Mutating a nanobody against HesB

The starting design was a 126-residue nanobody modelled against the heterocyst protein HesB from Trichormus variabilis. All three of its binding loops (CDRs) met the target, on a surface made of a helix, strands and loops. The structures and binding effects below were computed, and experiments might show something different.

Target sequence: MTVTLTEKAEFRLRAFLRGSAKDANETTKGIRISVKDGGCSGYEYLMDVTSQPQPDDLVSQQGSVLVYVDAKSAPLLEGIVIDFVEGLVESGFKFTNPNATSTCGCGKSFKAGDCSPEGVPCS

Starting nanobody: QVQLVESGGGLVQPGGSLRLSCAASGFTSEEILRLYMGWFRQAPGQGLEAVAAIDADGGSTYYADSVKGRFTISRDNSKNTLYLQMNSLRAEDTAVYYCAARDELSPVRPRDFDYWGQGTLVTVSS

Backbone model:
């Protein structure tokens, strides 16, 4: 399973991990990535901080950041590059996904395969 | 309860200055460390325009081209307050100004920002 964080993404995520609540599982603290399946409506990226990954999560160490990938989502996220872009309107994490056949205008959702789902509005 | 409250709006002549404040309350200290904050404005009959934004630690700031060099965004995380210093004001800056915030890790739905203030009116007129 290949997931890549750019230097900007790694740096930004380290800041969030340092600032999150301390608990007994600091050694397992990382970022969990998954997709929400809307069927023909497309897929939406989900990302959050966790110290308690799922037992079947795929684990990747990206620099100093532990990345957990939801096993069910993993085929849709293979080879994904996660960057952090800075700007007034489109600031945040940017996902470059080789498995996506199209991406909505805001970049938060994507389609894969032949399905023509009802759209997920970006606005 | 989470709340953003703007203040500092009013009437000013062209070329004048105003400083807007946005007090953030109800956030934990951990939540503050993840907030991306900004100012938006809406002139009568116009859509919502992004004016300026600042990241959670104050290290990076962003401005609309129409306000660069005239407006300065800043924040004081010890007071949970966002500021907008507006200099060299013009008639086209007349608008209701809104403070907004988002958690940088939160899934962004159709809207880029999760929390909004009620707005403060700025009128630039001779």
């Amino acid at each position: 399973m290949t997931v890549t964080l750019t230097e900007k993404a790694e740096f930004r995520l380290r800041a969030f991990l340092r600032g999150s609540a301390k608990d007994a599982n600091e050694t397992t603290k990382g970022i969990r990535i998954s997709v929400k399946d809307g069927g023909c409506s497309g897929y939406e990226y989900l990302m959050d901080v966790t110290s308690q990954p799922q037992p079947d999560d795929l684990v990747s160490q990206q620099g100093s950041v532990l990345v957990y990938v939801d096993a069910k989502s993993a085929p849709l996220l293979e080879g994904i590059v996660i960057d952090f872009v800075e700007g007034l309107v489109e600031s945040g994490f940017k996902f470059t996904n080789p498995n996506a056949t199209s991406t909505c205008g805001c970049g938060k959702s994507f389609k894969a395969g032949d399905c023509s789902p009802e759209g997920v509005p970006c606005s | 309860q989470v709340q953003l409250v703007e203040s500092g709006g009013g009437l000013v002549q062209p070329g004048g200055s105003l400083r807007l404040s946005c007090a953030a309350s109800g956030f934990t200290s951990e939540e503050i460390l993840r907030l991306y904050m900004g100012w938006f404005r809406q002139a009568p009959g116009q859509g919502l325009e992004a004016v300026a934004a600042i990241d959670a630690d104050g290290g990076s700031t962003y401005y609309a081209d129409s306000v660069k060099g005239r407006f300065t965004i800043s924040r004081d995380n010890s007071k949970n307050t966002l500021y907008l210093q507006m200099n060299s004001l013009r008639a086209e800056d007349t608008a209701v100004y809104y403070c907004a915030a988002r958690d940088e890790l939160s899934p962004v739905r159709p809207r880029d920002f999760d929390y909004w203030g009620q707005g403060t009116l700025v009128t630039v007129s001779s």

Numbering runs sequentially along each chain, without an antibody scheme, and residues belong to the binder unless marked as the target's. In CDR1, Arg34 lay against target Phe16 and formed a salt bridge with target Asp48. Tyr36, framework Ala50 and Tyr62 of CDR2 gathered around the target's Glu86 to Ser91 loop. In CDR3, Leu105 rested on target Phe16 and Phe93, while Glu104 and Asp112 paired with target Arg12 and Lys108, respectively.

1. The first candidate changed Glu30 to Asp in CDR1, and Asp55 to Val and Ala56 to Asp in CDR2. Glu30 had rested on target Ser20 and Ala21, and the other two had grazed target Arg12. Predicted affinity held about level, so the start remained the working design. The shorter Asp30 kept a hydrogen bond to the target's Ala21 backbone but lost its packing. Val55 and Asp56 stayed marginal, which may explain the small effect.

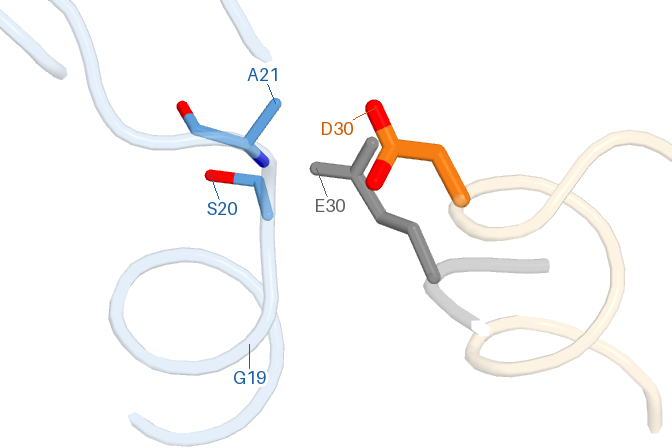
Glu30 to Asp beside target Gly19, Ser20 and Ala21, with the old side chain gray, the new one orange and target residues blue. Here and below, any dashes link polar atoms that lie close in one sampled model; only those that persist from model to model count as bonds in the text.

2. Asp57 to Ile in CDR2 was paired with Asp112 to Ser in CDR3. Asp57 had only brushed target Arg12, whereas Asp112 had a salt bridge to target Lys108. The modelled interaction got stronger, and this became the working design. Ile57 settled on target Ala15, Leu105 reached target Met47, and Ser112 made no lasting contact. Nonpolar packing on the helix may have outweighed the lost charge pair, though neither mutation was tested alone.

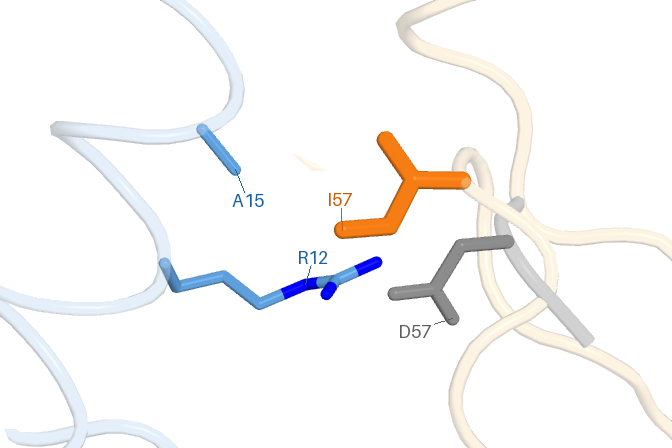
Asp57 to Ile with target Arg12 and Ala15.

3. Ser106, a CDR3 residue at the edge of target Phe93, was mutated to Gly. The change was expected neither to help nor to hurt and was set aside. Gly106 formed a backbone-to-backbone hydrogen bond with target Phe93, but Leu105 lost its packing there. Glycine's flexibility may simply have traded one contact for another.

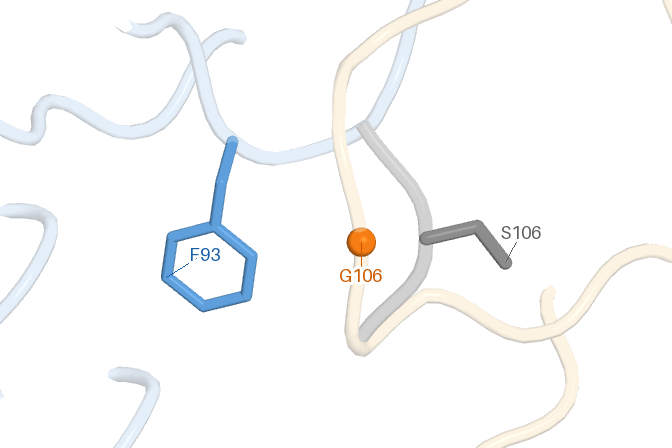
Ser106 to Gly beside target Phe93.

4. Ala53 to Phe enlarged a CDR2 side chain that had scarcely reached target Leu88. Predicted affinity rose slightly, and the mutation was kept. The ring lay against target Leu88 and Val89, while framework Phe40 gained packing on target Val89 and Arg102 bonded to that residue's backbone. The larger nonpolar group probably filled space beside this hydrophobic stretch of loop.

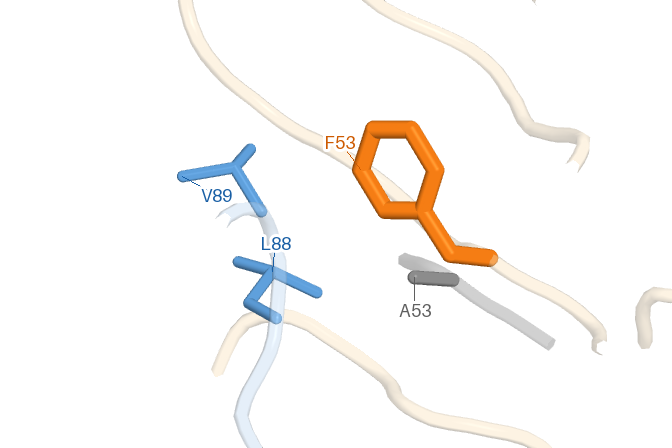
Ala53 to Phe with target Leu88 and Val89.

5. Ser106 to Gly was combined with Pro110 to Asn in CDR3. Ser106 now had no persistent partner, and Pro110 rested on target Cys106. The modelled interaction was essentially unchanged, so the working design stayed. Neither new residue held a steady contact, although Pro107 reached target Glu44 and Val108 met target Phe95. These gains may have offset the lost proline packing.

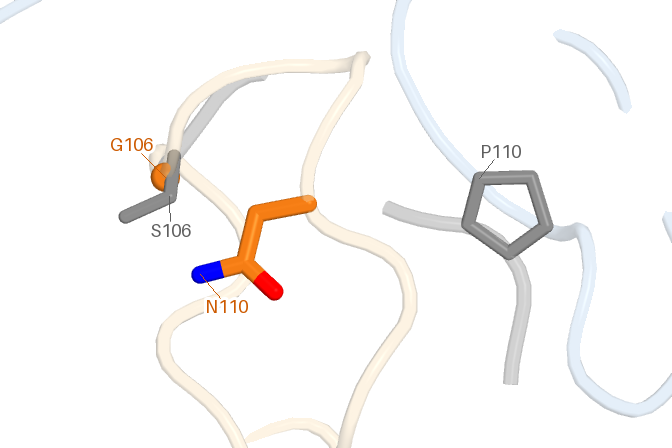
Pro110 to Asn and Ser106 to Gly, with the old binder laid onto the new pose and no target residue near enough to draw.

6. This candidate carried Tyr62 to Val in CDR2, with Arg102 to Leu and Val108 to Trp in CDR3. Tyr62 had covered target Glu86 to Leu88, and Arg102 had bonded to the backbone of target Val89 and Ser91. Val108 had sat on target Gly92 and shared a backbone hydrogen bond with target Phe93. Predicted affinity fell sharply, and the candidate was dropped. Its placement was too uncertain to read contacts from. Lost aromatic packing, lost hydrogen bonds or crowding by tryptophan could each have contributed.

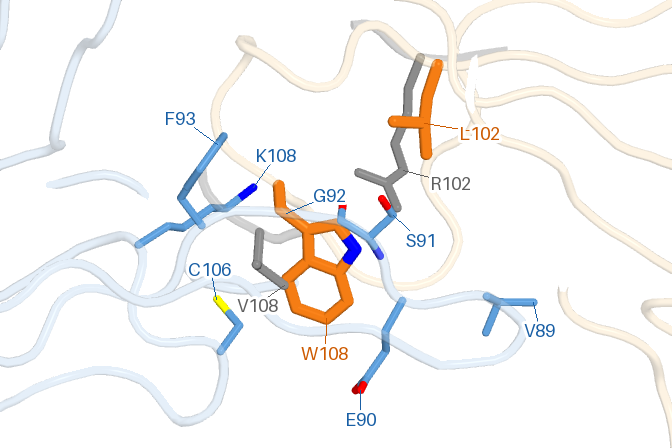
Val108 to Trp and Arg102 to Leu with target Val89 through Phe93, Cys106 and Lys108.

7. Ile57 went back to Asp, and Glu104 in CDR3 became Leu. Ile57 had leaned on target Ala15 and Phe16, and Glu104 had paired with target Arg12 while touching target Phe16. The modelled interaction got slightly weaker, and neither mutation was kept. Leu104 lay against target Phe16 and Phe84, while Asp57 found no stable partner. The new packing perhaps fell short of replacing the helix contact and salt bridge.

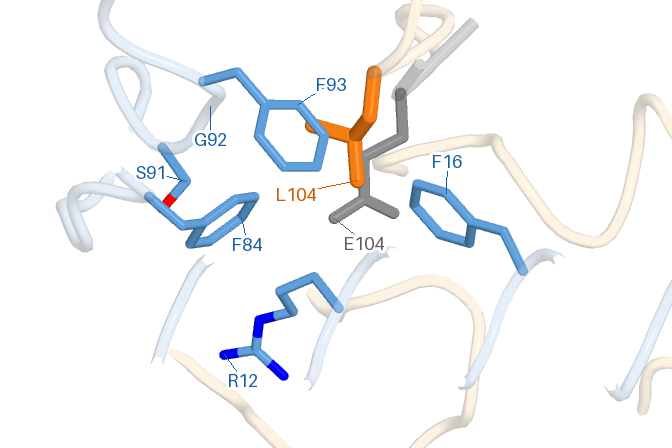
Glu104 to Leu among target residues including Arg12, Phe16 and Phe84.

8. Phe53 to Val came with Leu105 to Tyr. Phe53 had covered target Leu88 and Val89, and Leu105 had nestled among target Phe16, Met47 and Phe93. The pair was expected to hurt binding greatly and was discarded. No reliable arrangement of the complex emerged. Valine may have left a gap, or tyrosine's rigid ring and hydroxyl may have fitted the hydrophobic patch poorly.

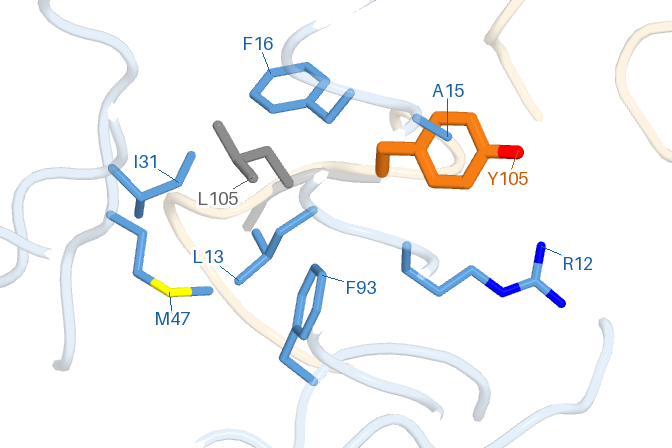
Leu105 to Tyr among target residues including Phe16, Met47 and Phe93.

9. Glu104 to Pro and Pro110 to Asn altered CDR3 where it had met target Arg12 and Phe16, and target Cys106, respectively. Predicted affinity fell, leaving the working design in place. Pro104 still touched target Phe16 and Asn110 grazed target Ser123, but the binder shifted. Arg34 lost its salt bridge to target Asp48, and Arg102 its bond to target Val89. Because Asn110 had been tolerated in candidate 5, a backbone constrained by Pro104 seemed the likelier cause.

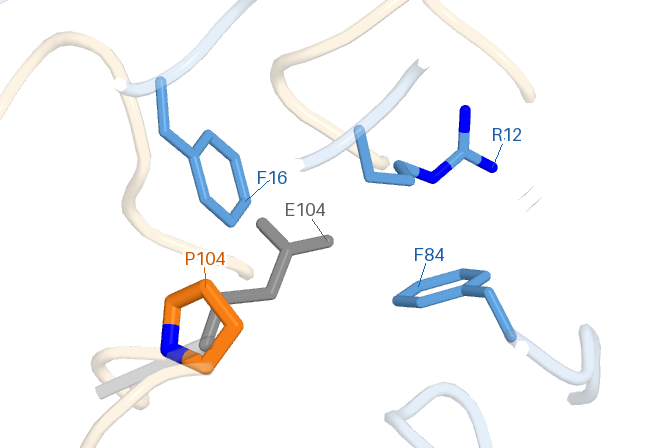
Glu104 to Pro with target Arg12, Phe16 and Phe84.

10. Ser60 to Lys lengthened a CDR2 residue that had skimmed target Arg12. There was little change in predicted affinity, and the mutation was not adopted. Lys60 formed a salt bridge with target Glu86, but Ile57 left target Ala15 and Arg102 came near the similarly charged target Lys108. These effects may have cancelled.

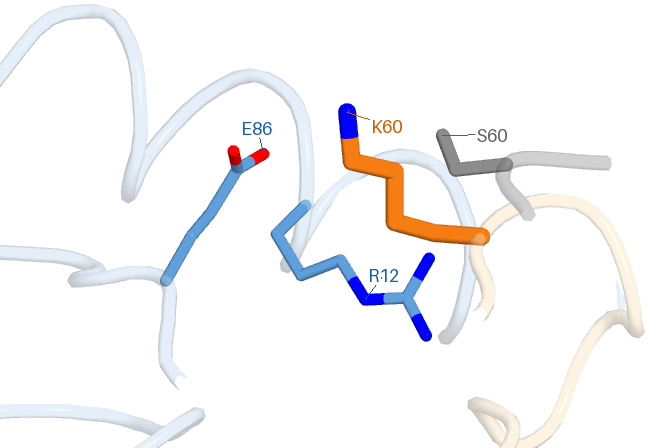
Ser60 to Lys with target Arg12 and Glu86.

11. Glu104 to Gln joined Ser106 to Gly and Pro110 to Asn. Glu104 had engaged target Arg12 and Phe16, Ser106 had no regular partner, and Pro110 had touched target Cys106. The modelled interaction got stronger, and all three entered the working design. Gln104 stayed on target Phe16 without the salt bridge, Gly106 and Asn110 made only glancing contacts, and Asp55 bonded to target Ser91. Only Gln104 distinguished this from candidate 5, so it made the difference in this setting. A neutral amide is probably easier than a carboxylate to bury beside aromatic rings.

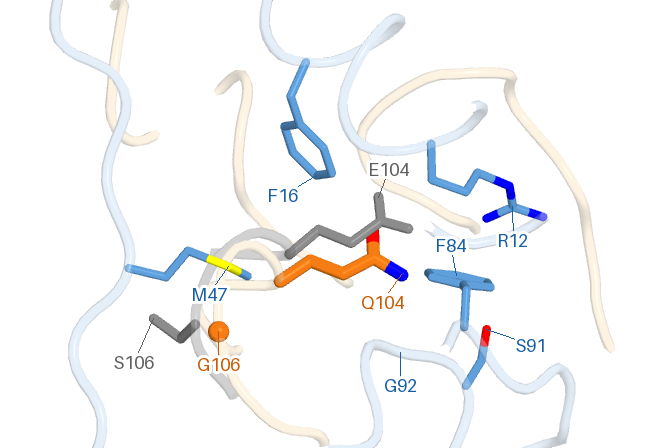
Glu104 to Gln and Ser106 to Gly among target residues including Arg12, Phe16, Met47 and Phe84.

12. Gln104, lying on target Phe16, was shortened to Ser. Predicted affinity stayed about the same, and Gln was retained. Ser104 touched target Phe84 and hydrogen-bonded to target Ser91, while Arg34 lost its salt bridge to target Asp48. The tie suggested that being polar but uncharged mattered more here than length.

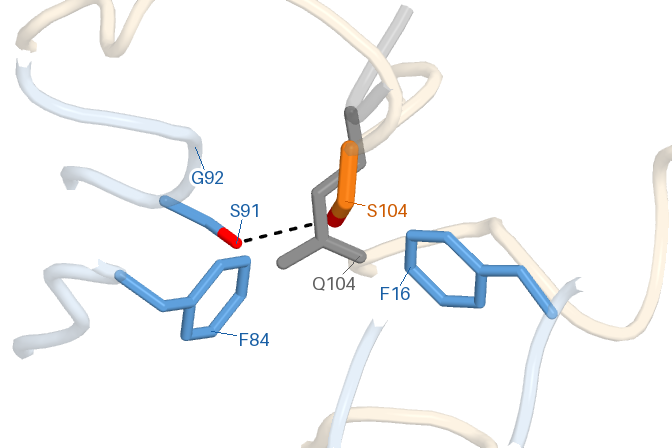
Gln104 to Ser with target Phe16, Phe84, Ser91 and Gly92.

13. Tyr36 to Leu replaced a CDR1 residue that had bonded to the backbone of target Gly87 and Leu88 and rested on target Ser91. This was expected to hurt and was not carried forward. Leu36 only brushed target Ser91, and Phe40 and Ala50 lost their packing on target Val89 and Leu88. Tyrosine's reach and hydroxyl probably helped hold that loop against the framework.

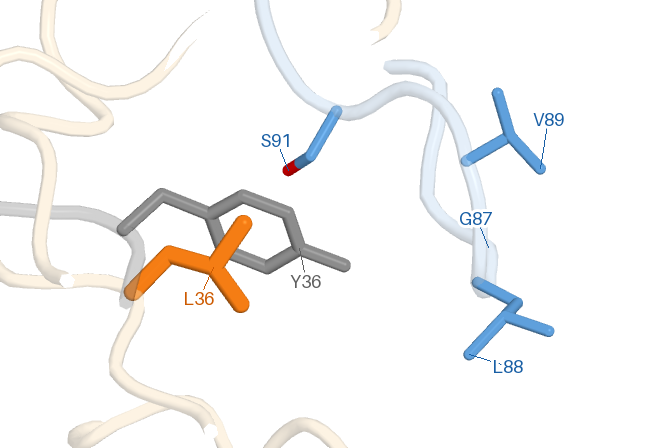
Tyr36 to Leu with target Gly87, Leu88, Val89 and Ser91.

14. Arg34 to Asn in CDR1 was tried with Asn110 to Val in CDR3. Arg34 had touched target Phe16 and paired with target Asp48, while Asn110 had grazed target Val89. The modelled interaction got weaker, and both were dropped. Asn34 kept the packing without the salt bridge, and Val110 made a backbone hydrogen bond with target Cys106. The missing bridge was at most a partial explanation, since candidate 12 had lost it without a net cost.

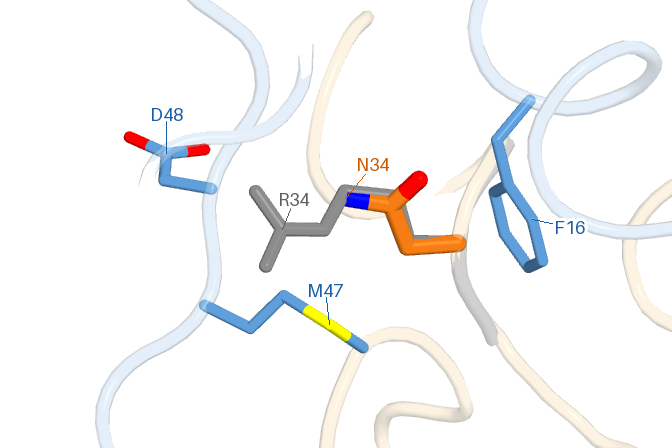
Arg34 to Asn with target Phe16, Met47 and Asp48.

15. Tyr62 in CDR2 was mutated to Leu. It had spread across target Glu86, Gly87, Leu88 and Ser91, hydrogen-bonding to the last. Predicted affinity fell, so Tyr stayed. Leu62 reached only target Gly87 and Leu88, and Pro107 came away from target Tyr45 and Phe95. A broad ring with a polar tip apparently suited this loop better than a smaller aliphatic group.

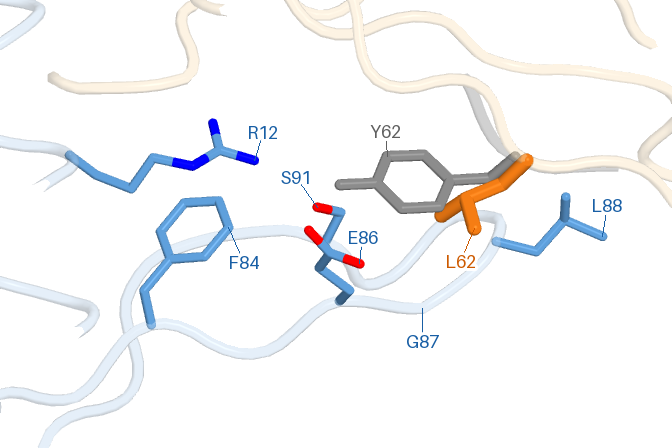
Tyr62 to Leu among target residues including Glu86, Gly87, Leu88 and Ser91.

16. Leu105 to Met changed the CDR3 residue lying on target Phe16, Met47 and Asp48. The modelled interaction was about as strong as before, and Leu was retained. Met105 kept those partners and extended to target Leu13 and Ile31. The patch seemed to accept either flexible nonpolar side chain, with no reward for extra reach.

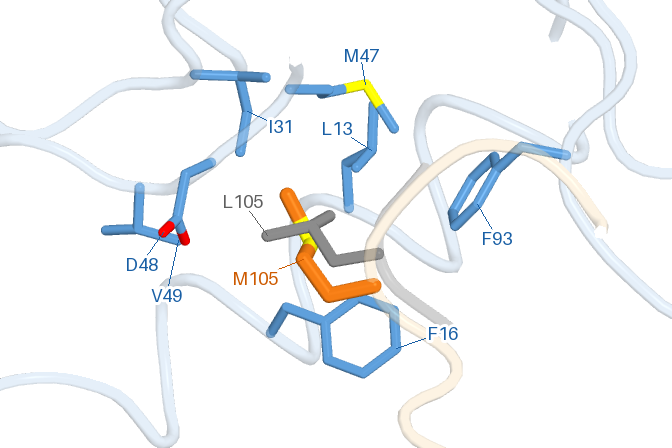
Leu105 to Met among target residues including Leu13, Phe16, Ile31 and Met47.

17. Arg111 to Gly removed a CDR3 side chain at the fringe of target Val89. Predicted affinity rose, and the mutation joined the working design. Gly111 only skimmed target Val89 and Glu90, but neighbouring Asn110 now bonded to the backbone of target Gly105 and rested on target Cys106. The benefit was probably indirect, with glycine letting the loop settle differently.

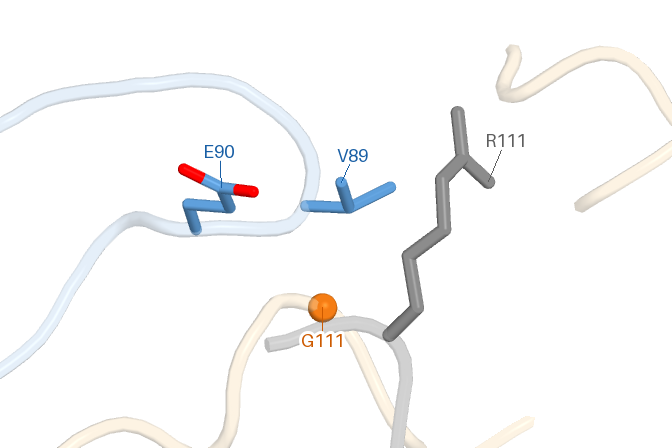
Arg111 to Gly with target Val89 and Glu90.

Candidate 17 was the best design overall, with predicted affinity far above the start and an interface modelled with moderate confidence. It carried Ala53 to Phe, Asp57 to Ile, Glu104 to Gln, Ser106 to Gly, Pro110 to Asn, Arg111 to Gly and Asp112 to Ser.

Final nanobody: QVQLVESGGGLVQPGGSLRLSCAASGFTSEEILRLYMGWFRQAPGQGLEAVAFIDAIGGSTYYADSVKGRFTISRDNSKNTLYLQMNSLRAEDTAVYYCAARDQLGPVRNGSFDYWGQGTLVTVSS

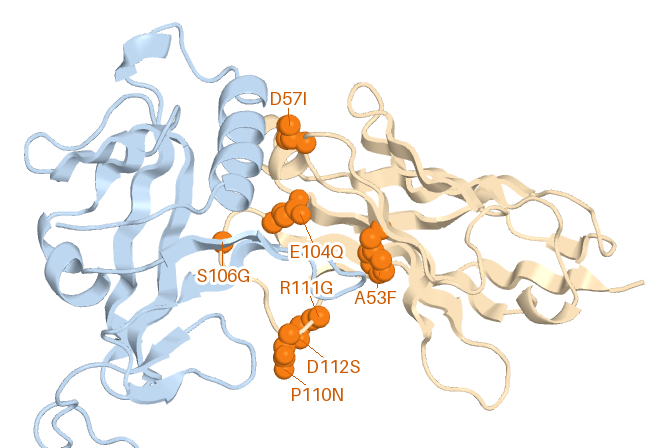
The whole final complex, with the target pale blue, the binder pale orange and side chains that differ from the start as orange spheres.

The predictions favored a binder that surrounded the target's Glu86 to Ser91 loop with aromatic side chains. Tyr36 and Tyr62 supplied both packing and hydrogen bonds, and Phe53 added a small gain over target Leu88 and Val89. Around target Phe16, they favored Leu or Met at 105 and a neutral polar residue, Gln or Ser, at 104. Nonpolar Ile57 on the target helix, Arg34 near target Asp48, and the backbone contacts of Arg102 and Val108 also appeared useful, though these were tested only in combinations. Glycine was preferred to arginine at 111.

The predictions argued against leucine in place of Tyr36 or Tyr62 and against glutamate at 104. Less certainly, they disfavored proline at 104 and bulky aromatics at 105 or 108. An added salt bridge did not by itself raise predicted affinity, and the favored designs relied more on fitted nonpolar packing and hydrogen bonds to the target's backbone.